The target is an SDR family NAD(P)-dependent oxidoreductase from Eubacteriales.

Target sequence: MKYALVTGATSGLGKEIAKRVAESGWYVFACGRNERSLEELRKTTYVHPLCVDVTKQESIDAAFEEVSGVTDKLDAIINFSGVQQMASLVEGNIDIVSDMLEVNLMGMVRMNKTFFPLIKNANGRIINCSSECGWMTPQPFNGPYTLSKYAVEAYNDSLRRELMFVDVPVIKIQPGSFKTAMHGTTAKSFDRLSNSTTMYNDVLEKMKFMMDIELKMANDPKYLVDAVMKALQSNNPKQKYRVKNSPILGFVEIWHPEIVDTTYKKVLSSKLVGEVINKVKDKIDK

Starting minibinder: MTEEDLRKLAAYRKRLRELRVQFLAAVAENSPAGLKKVEKFADQMEATMLKMIPTSDDIAELENLVFIYTDMQFNLPGARYNN

The two are predicted to dock like this:
């Protein structure tokens, strides 16, 4: 019997991953905070729900004790806990930056460190969820998320190089935009930012409009779940799996920063985008 | 909308599709001659889209114009930078 632990398993992509891993014949510890979602997951054969807050070491320690009561080894850990909130880096509550780092980075660090003895016993592997935002040029108003995912990239690659000396693979997954339950959280964070800003009203209106369009065009979760299964089941996994990353944003990475800045300013100050927004508002208000 | 307005909008849609094909092909040339074409087609695309906005009643189409515009703007610096 192979054993896996999945964080962020009560919602969205993490839930689909936990189910697919269990369907492939693994015993899965599905971690999350939502009790109703955890109880629903228990109905799936070989899924063991765990209530875990990745920002609290004591919650993780309790989960470790429960896992250790079932198995002395963990063949894989799949870190998929994450949050995304849009914010200004100079207006509003700065705690959004540290809070996002706690979930997206430190939660992953705590989970990997605490469970490592079991992973080593299995000669298992670590799979960390990054993002296209972790390696692409930062976007305005996505600063806290980008900071957290840049940190995950550095952490992942440092850990990979450390653990190669003990033959534990560390794999990062770099998802693009996928249809998830995160739409509500991201939309709420944009609303808070738009309602509280004194400097960015016009720019944020355009940014929100473009973000809403991008979310409508978000990819099918199946592509991401398939990539995670390849990372899990391959005898010789790749160091990274890029999944439906934006081709244009990847191309932007080689540009001089002033060119990137000018392009964002042109787009977010565009007369054309402003006219579309006004036309759409007039249409909806009728 | 008059029949004339419908004909104009249909013409703008066709023009934009043709211009976008030409724009992307010019970007792919990656040459000094291609760069001049890229800038010309981008200007013509923007002008065409601006004429479509007051005429179109289709929200999905209007949203797609923003997508096309953004994609166009992010392709322009790449062509200039490489040449």

All structures and binding outcomes here are computer predictions, not measurements.

Is the design with L50F and T70I a better binder than the starting one? Yes, it is predicted to be better. On the binder's second helix, L50 touches only target L272, while the larger F50 ring also reaches K271 and E275. On the third helix, T70 grazes target M210, whereas I70 rests against it. Added nonpolar contact probably helps, though neither change can be credited alone. Both carry forward into the running best.

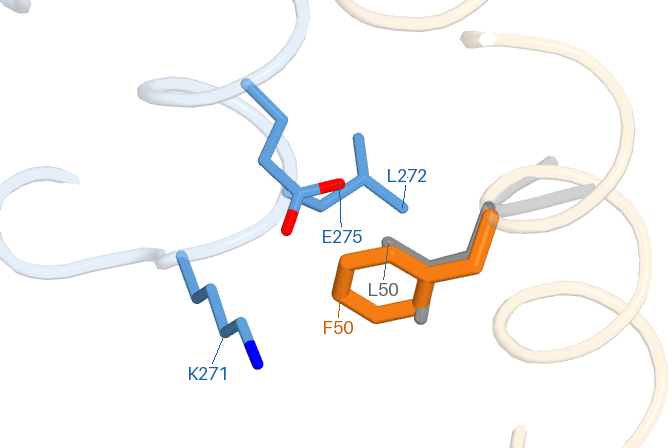
Binder L50F beside target K271, L272 and E275, with the old side chain gray, the new one orange and target residues blue. Only one of the repeated predictions is pictured each time, with dashes for its possible hydrogen bonds; the text counts only contacts that most of the models share.

Do D57Y and F74Y leave the binder holding the target more or less tightly than the running best? Far less tightly, the prediction says. Binder loop position 57 keeps its backbone hydrogen bond to target K283. On the third helix, F74 lies among target I248, V252, W255, T263 and Y264, but Y74 retains only V252 and T263. Its hydroxyl may suit this greasy patch poorly, though D57Y could share the blame.

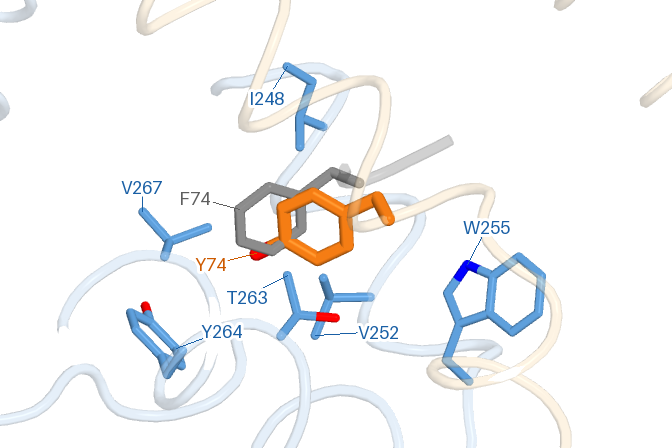
Binder F74Y among target I248, V252, W255, T263 and Y264.

P77T with G78A: keep or toss? Keep both; predicted binding improves. Binder P77 touches target W255 and I259, while T77 meets I259 and T262. Binder G78 only brushes W255, but A78 sets its methyl against W255 and I259. Replacing proline and glycine may also steady the third helix.

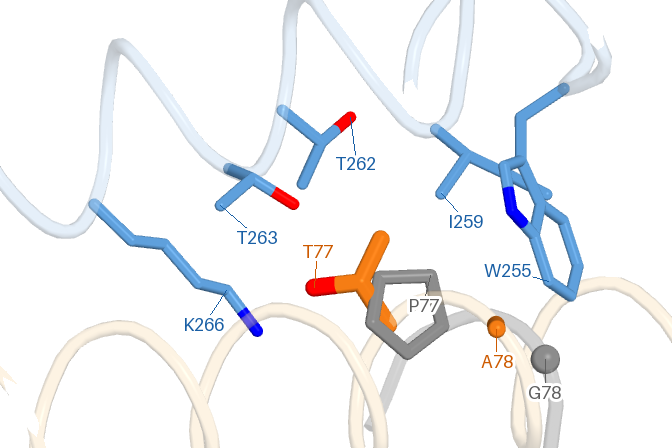
Binder P77T and G78A near target W255, I259 and T262, with the old binder overlaid on the new pose.

Should we expect M49R and E63R to boost binding? No, expect a steep decline. Binder M49 touches target L272, and binder E63 forms a salt bridge with target K216. Arginines would put charge beside the leucine and repel the lysine, but this design has no reliable bound structure to confirm either explanation.

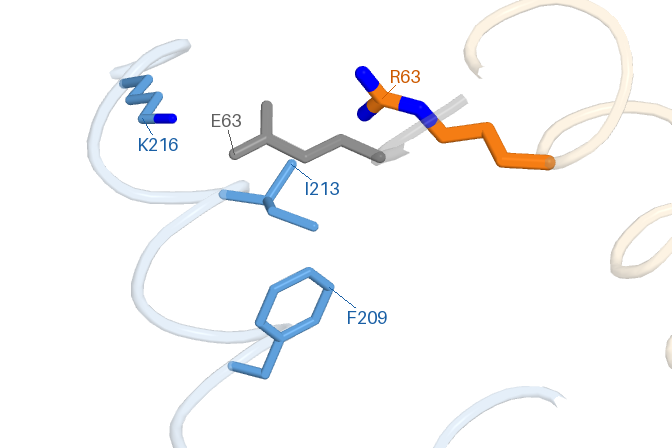
Binder E63R, overlaid on the earlier pose, near target F209, I213 and K216.

Is the M45I design a better binder than the running best? No, it is predicted to be much poorer. M45, on the binder's second helix, makes no steady target contact, and the variant cannot be placed with confidence. Contacts do not explain this; perhaps branched isoleucine disturbs the binder's own fold.

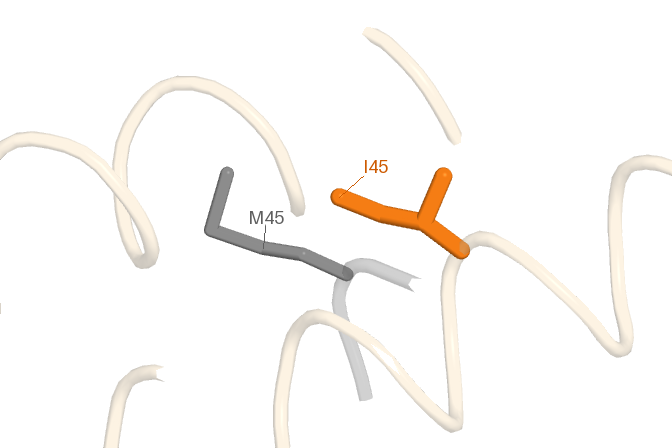
Binder M45I, overlaid on the earlier pose, with no target residue close enough to draw.

With S56N, does the design bind the target better or worse than the running best? Neither; predicted binding is about equal. In the binder's loop, S56 makes a backbone hydrogen bond to target K279, which N56 only grazes. That bond appears dispensable, and the running best keeps serine.

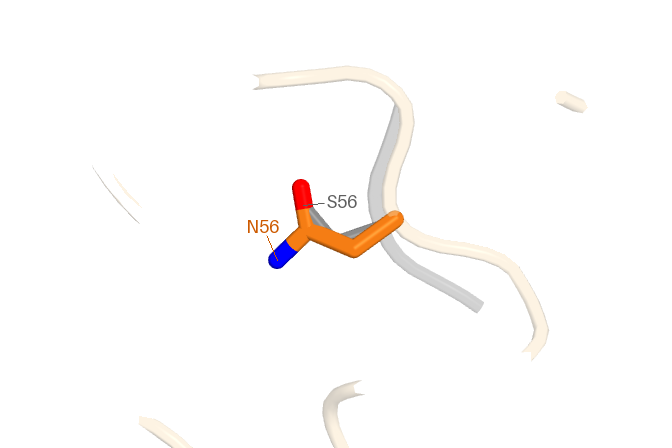
Binder S56N, with no target residue close enough to draw.

A78Y: keep or toss? Either; modelled binding is unaffected. The binder's tyrosine keeps alanine's contact with target W255 but loses I259. A ring apparently fits here without adding anything, so alanine stays.

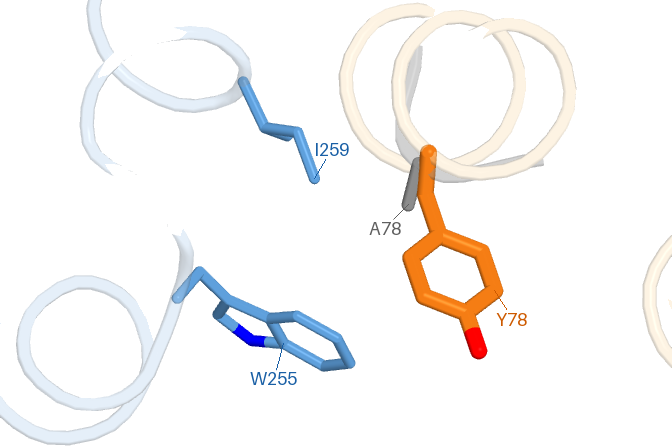
Binder A78Y beside target W255 and I259.

Should we expect Y69F and Q73A to strengthen binding? No, expect about the same. Midway along the binder's third helix, F69 loses tyrosine's hydrogen bond to target S270 but still covers V267, S270, L272 and V273, and adds K266. Binder A73 touches K266 as Q73 does. Neither polar group seems essential, and neither change is kept.

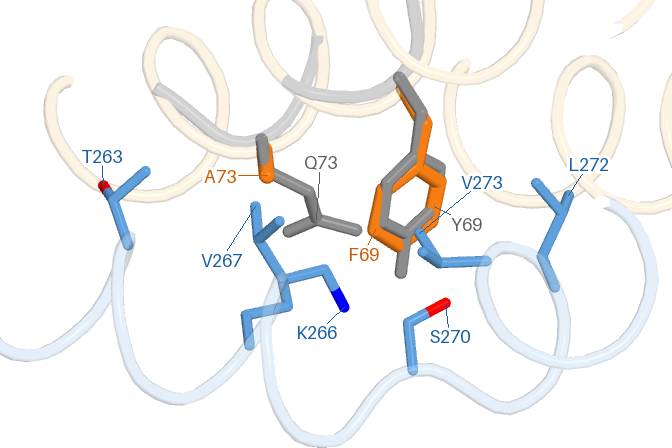
Binder Y69F and Q73A near target K266, V267, S270, L272 and V273.

Does the design with I53H and D57Q bind better than the running best? No, it is predicted to bind far worse. Binder I53, late in the second helix, lies against target L272, E275, V276 and K279, while D57 bonds through its backbone to target K283. Polar histidine may fill isoleucine's place badly, but with no dependable pose the cause is uncertain.

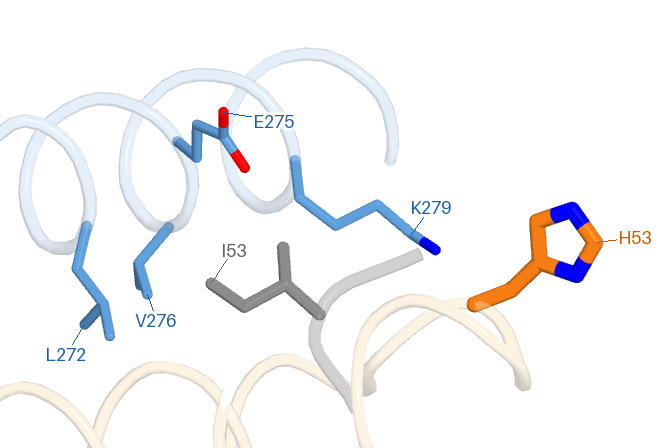
Binder I53H, overlaid on the earlier pose, near target L272, E275, V276 and K279.

Does P54A leave the design a better or worse binder than the running best? Better, by prediction, and it carries forward. At the end of the binder's second helix, both residues make a backbone hydrogen bond to target K279. Elsewhere, binder I59 gains target V280, F74 gains target V260, and T77 gains a hydrogen bond to target T263, while some other contacts lapse. Removing a rigid proline may let the helices settle more favorably.

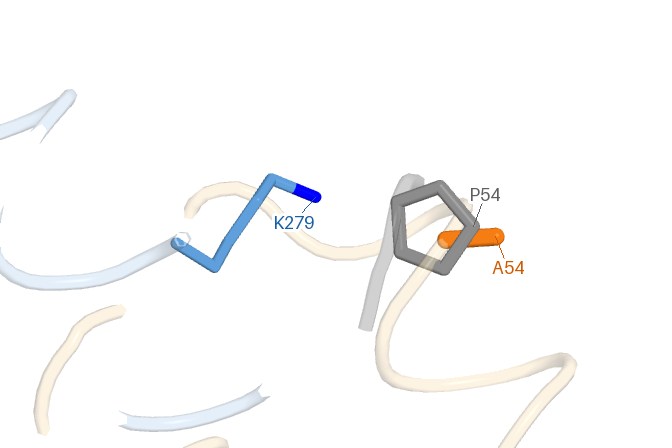
Binder P54A beside target K279.

M49F with A78L: keep or toss? Toss; predicted binding worsens sharply. Binder F49 still touches target L272, but neighboring F50 loses target K271. Binder L78 keeps target W255 and loses I259. Since tyrosine is tolerated at 78, size there is an incomplete explanation, and either change could be responsible.

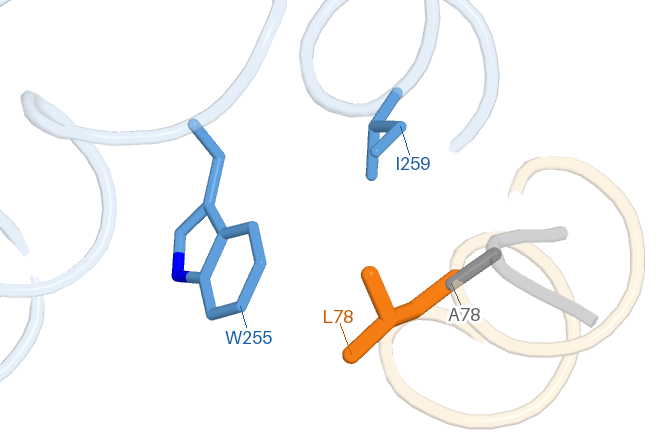
Binder A78L beside target W255 and I259.

Should we expect a boost from Y69Q? No, expect a decline. Binder Q69 keeps the hydrogen bond to target S270 and contact with L272, but loses V267 and V273. Given that phenylalanine is tolerated here, the ring's packing seems to matter more than the hydrogen bond.

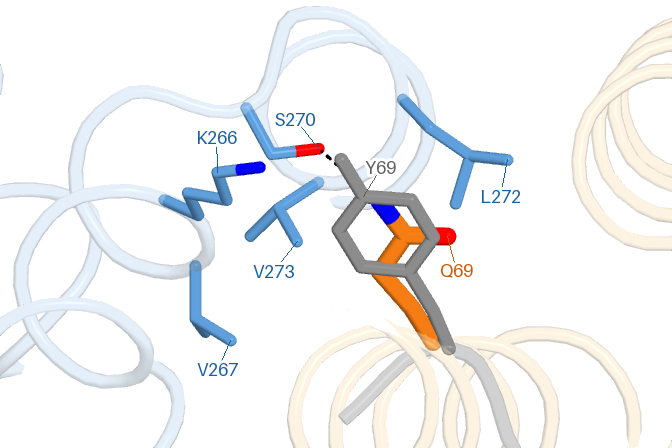
Binder Y69Q near target V267, S270, L272 and V273.

Is the design with A54E and F74L a better binder than the running best? No, it is predicted to be poorer. Binder E54 preserves the backbone bond to target K279. Binder L74 keeps target F251, W255 and T263 but loses I259 and V260, and the bond from binder T77 to T263 disappears. Leucine may underfill this patch, though its effect is not isolated.

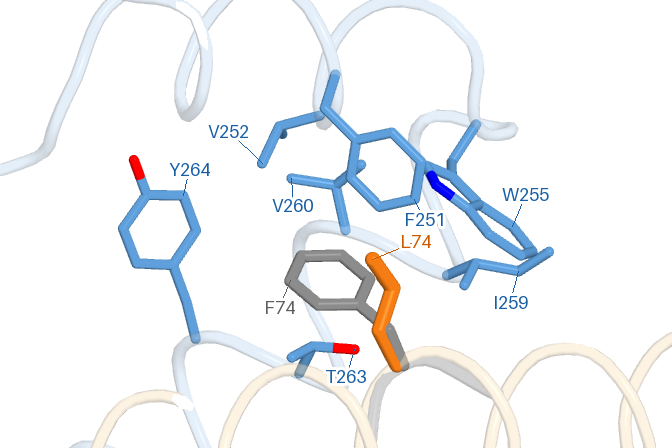
Binder F74L among target F251, W255, I259, V260 and T263.

Do M49V and S56E leave the binder with a stronger or weaker hold on the target than the running best? Weaker, as modelled. Binder V49 still touches target L272, and E56 keeps the backbone bond to target K279, although binder L62 loses target V280. The contacts offer little explanation; valine's weaker preference for helices might contribute.

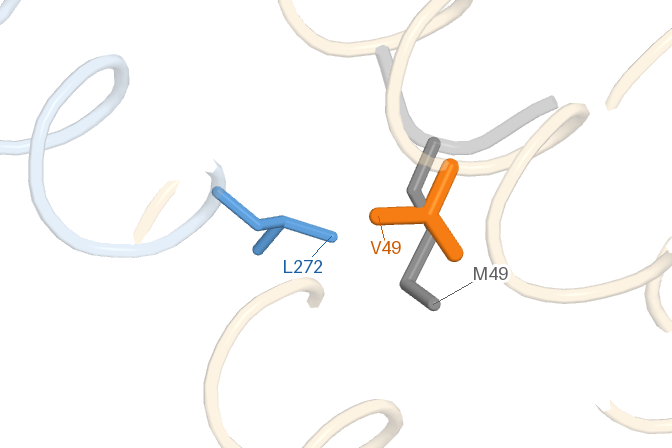
Binder M49V beside target L272.

E63V with T77Y: keep or toss? Toss; computed binding falls a long way. Binder V63 still touches target I213 but cannot form the salt bridge to K216. Binder Y77 meets target T262, T263 and K266, giving up I259 and the hydrogen bond to T263. Either lost polar interaction could matter, as could the ring's bulk.

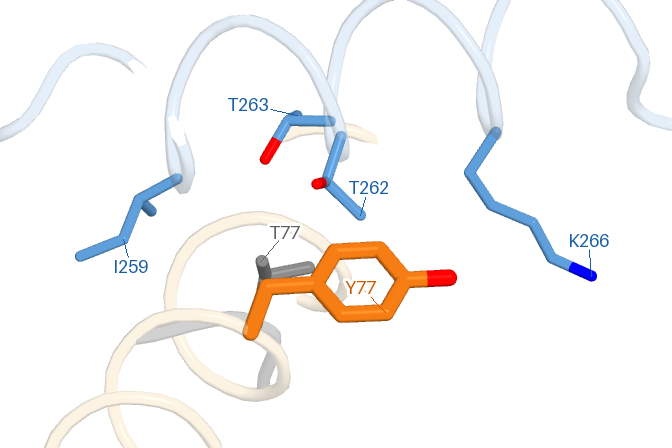
Binder T77Y near target I259, T262, T263 and K266.

Should we expect F50L and A78V to improve binding? No, expect a large drop. Restoring leucine at binder position 50 gives up target K271 and E275, leaving L272. Binder V78 touches target W255 and I259 as alanine does, but nearby F74 loses target V260 and T77 loses its hydrogen bond. Both sites may contribute.

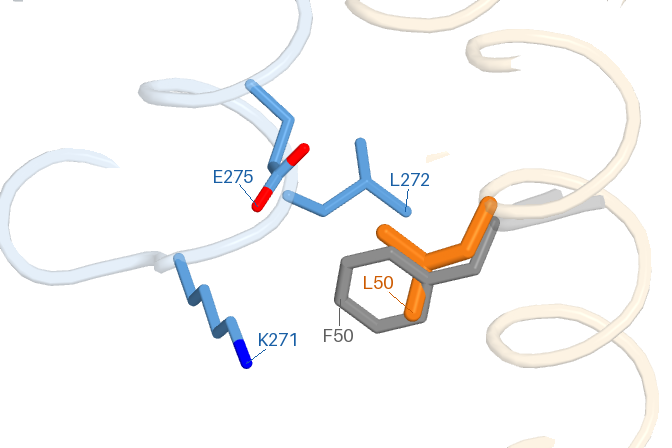
Binder F50L beside target K271, L272 and E275.

Does the design with F50Y and F74L bind better than the running best? No, its predicted binding is poorer. Binder Y50 gains a hydrogen bond to the backbone of target L272 but loses K271, and binder L74 again loses target I259 and V260. A repeated decline with F74L casts suspicion on leucine without clearing F50Y.

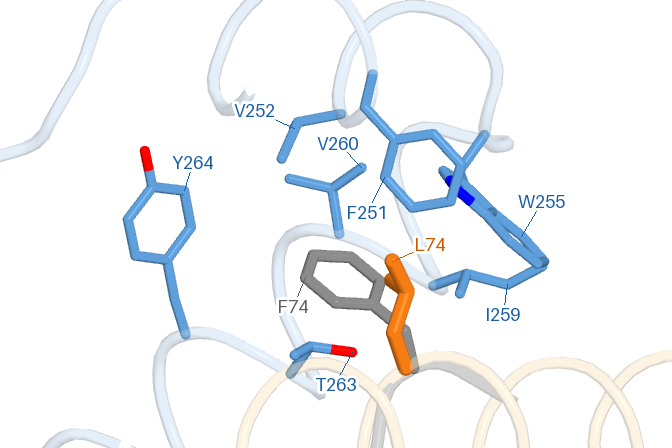
Binder F74L near target F251, W255, I259, V260 and T263.

The best design overall carries L50F, P54A, T70I, P77T and G78A, and is predicted to bind far better than the start.

Final sequence: MTEEDLRKLAAYRKRLRELRVQFLAAVAENSPAGLKKVEKFADQMEATMFKMIATSDDIAELENLVFIYIDMQFNLTAARYNN

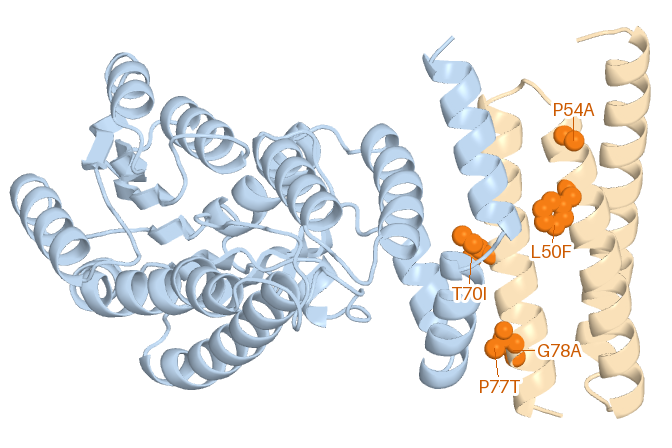
The final complex, with the target pale blue, the binder pale orange and side chains that differ from the start as orange spheres.

The predictions favor a binder that covers this target's helices with nonpolar side chains. That means phenylalanine at binder position 50 and isoleucine at 53 around target L272, an aromatic ring at 69 against target V267 and V273, isoleucine at 70 by target M210, and phenylalanine at 74 in the patch around target W255. Polar support comes from binder E63 pairing with target K216 and binder T77 bonding to target T263. Alanine is favored over proline at binder position 54 and suffices at 78.

The predictions argue against losing the binder's ring at 69 or putting isoleucine at 45, even though that position makes no steady target contact. Less certainly, because these changes come in pairs, they discourage replacing binder M49, F50, I53 or E63, or using tyrosine or leucine at 74, tyrosine at 77, or leucine or valine at 78.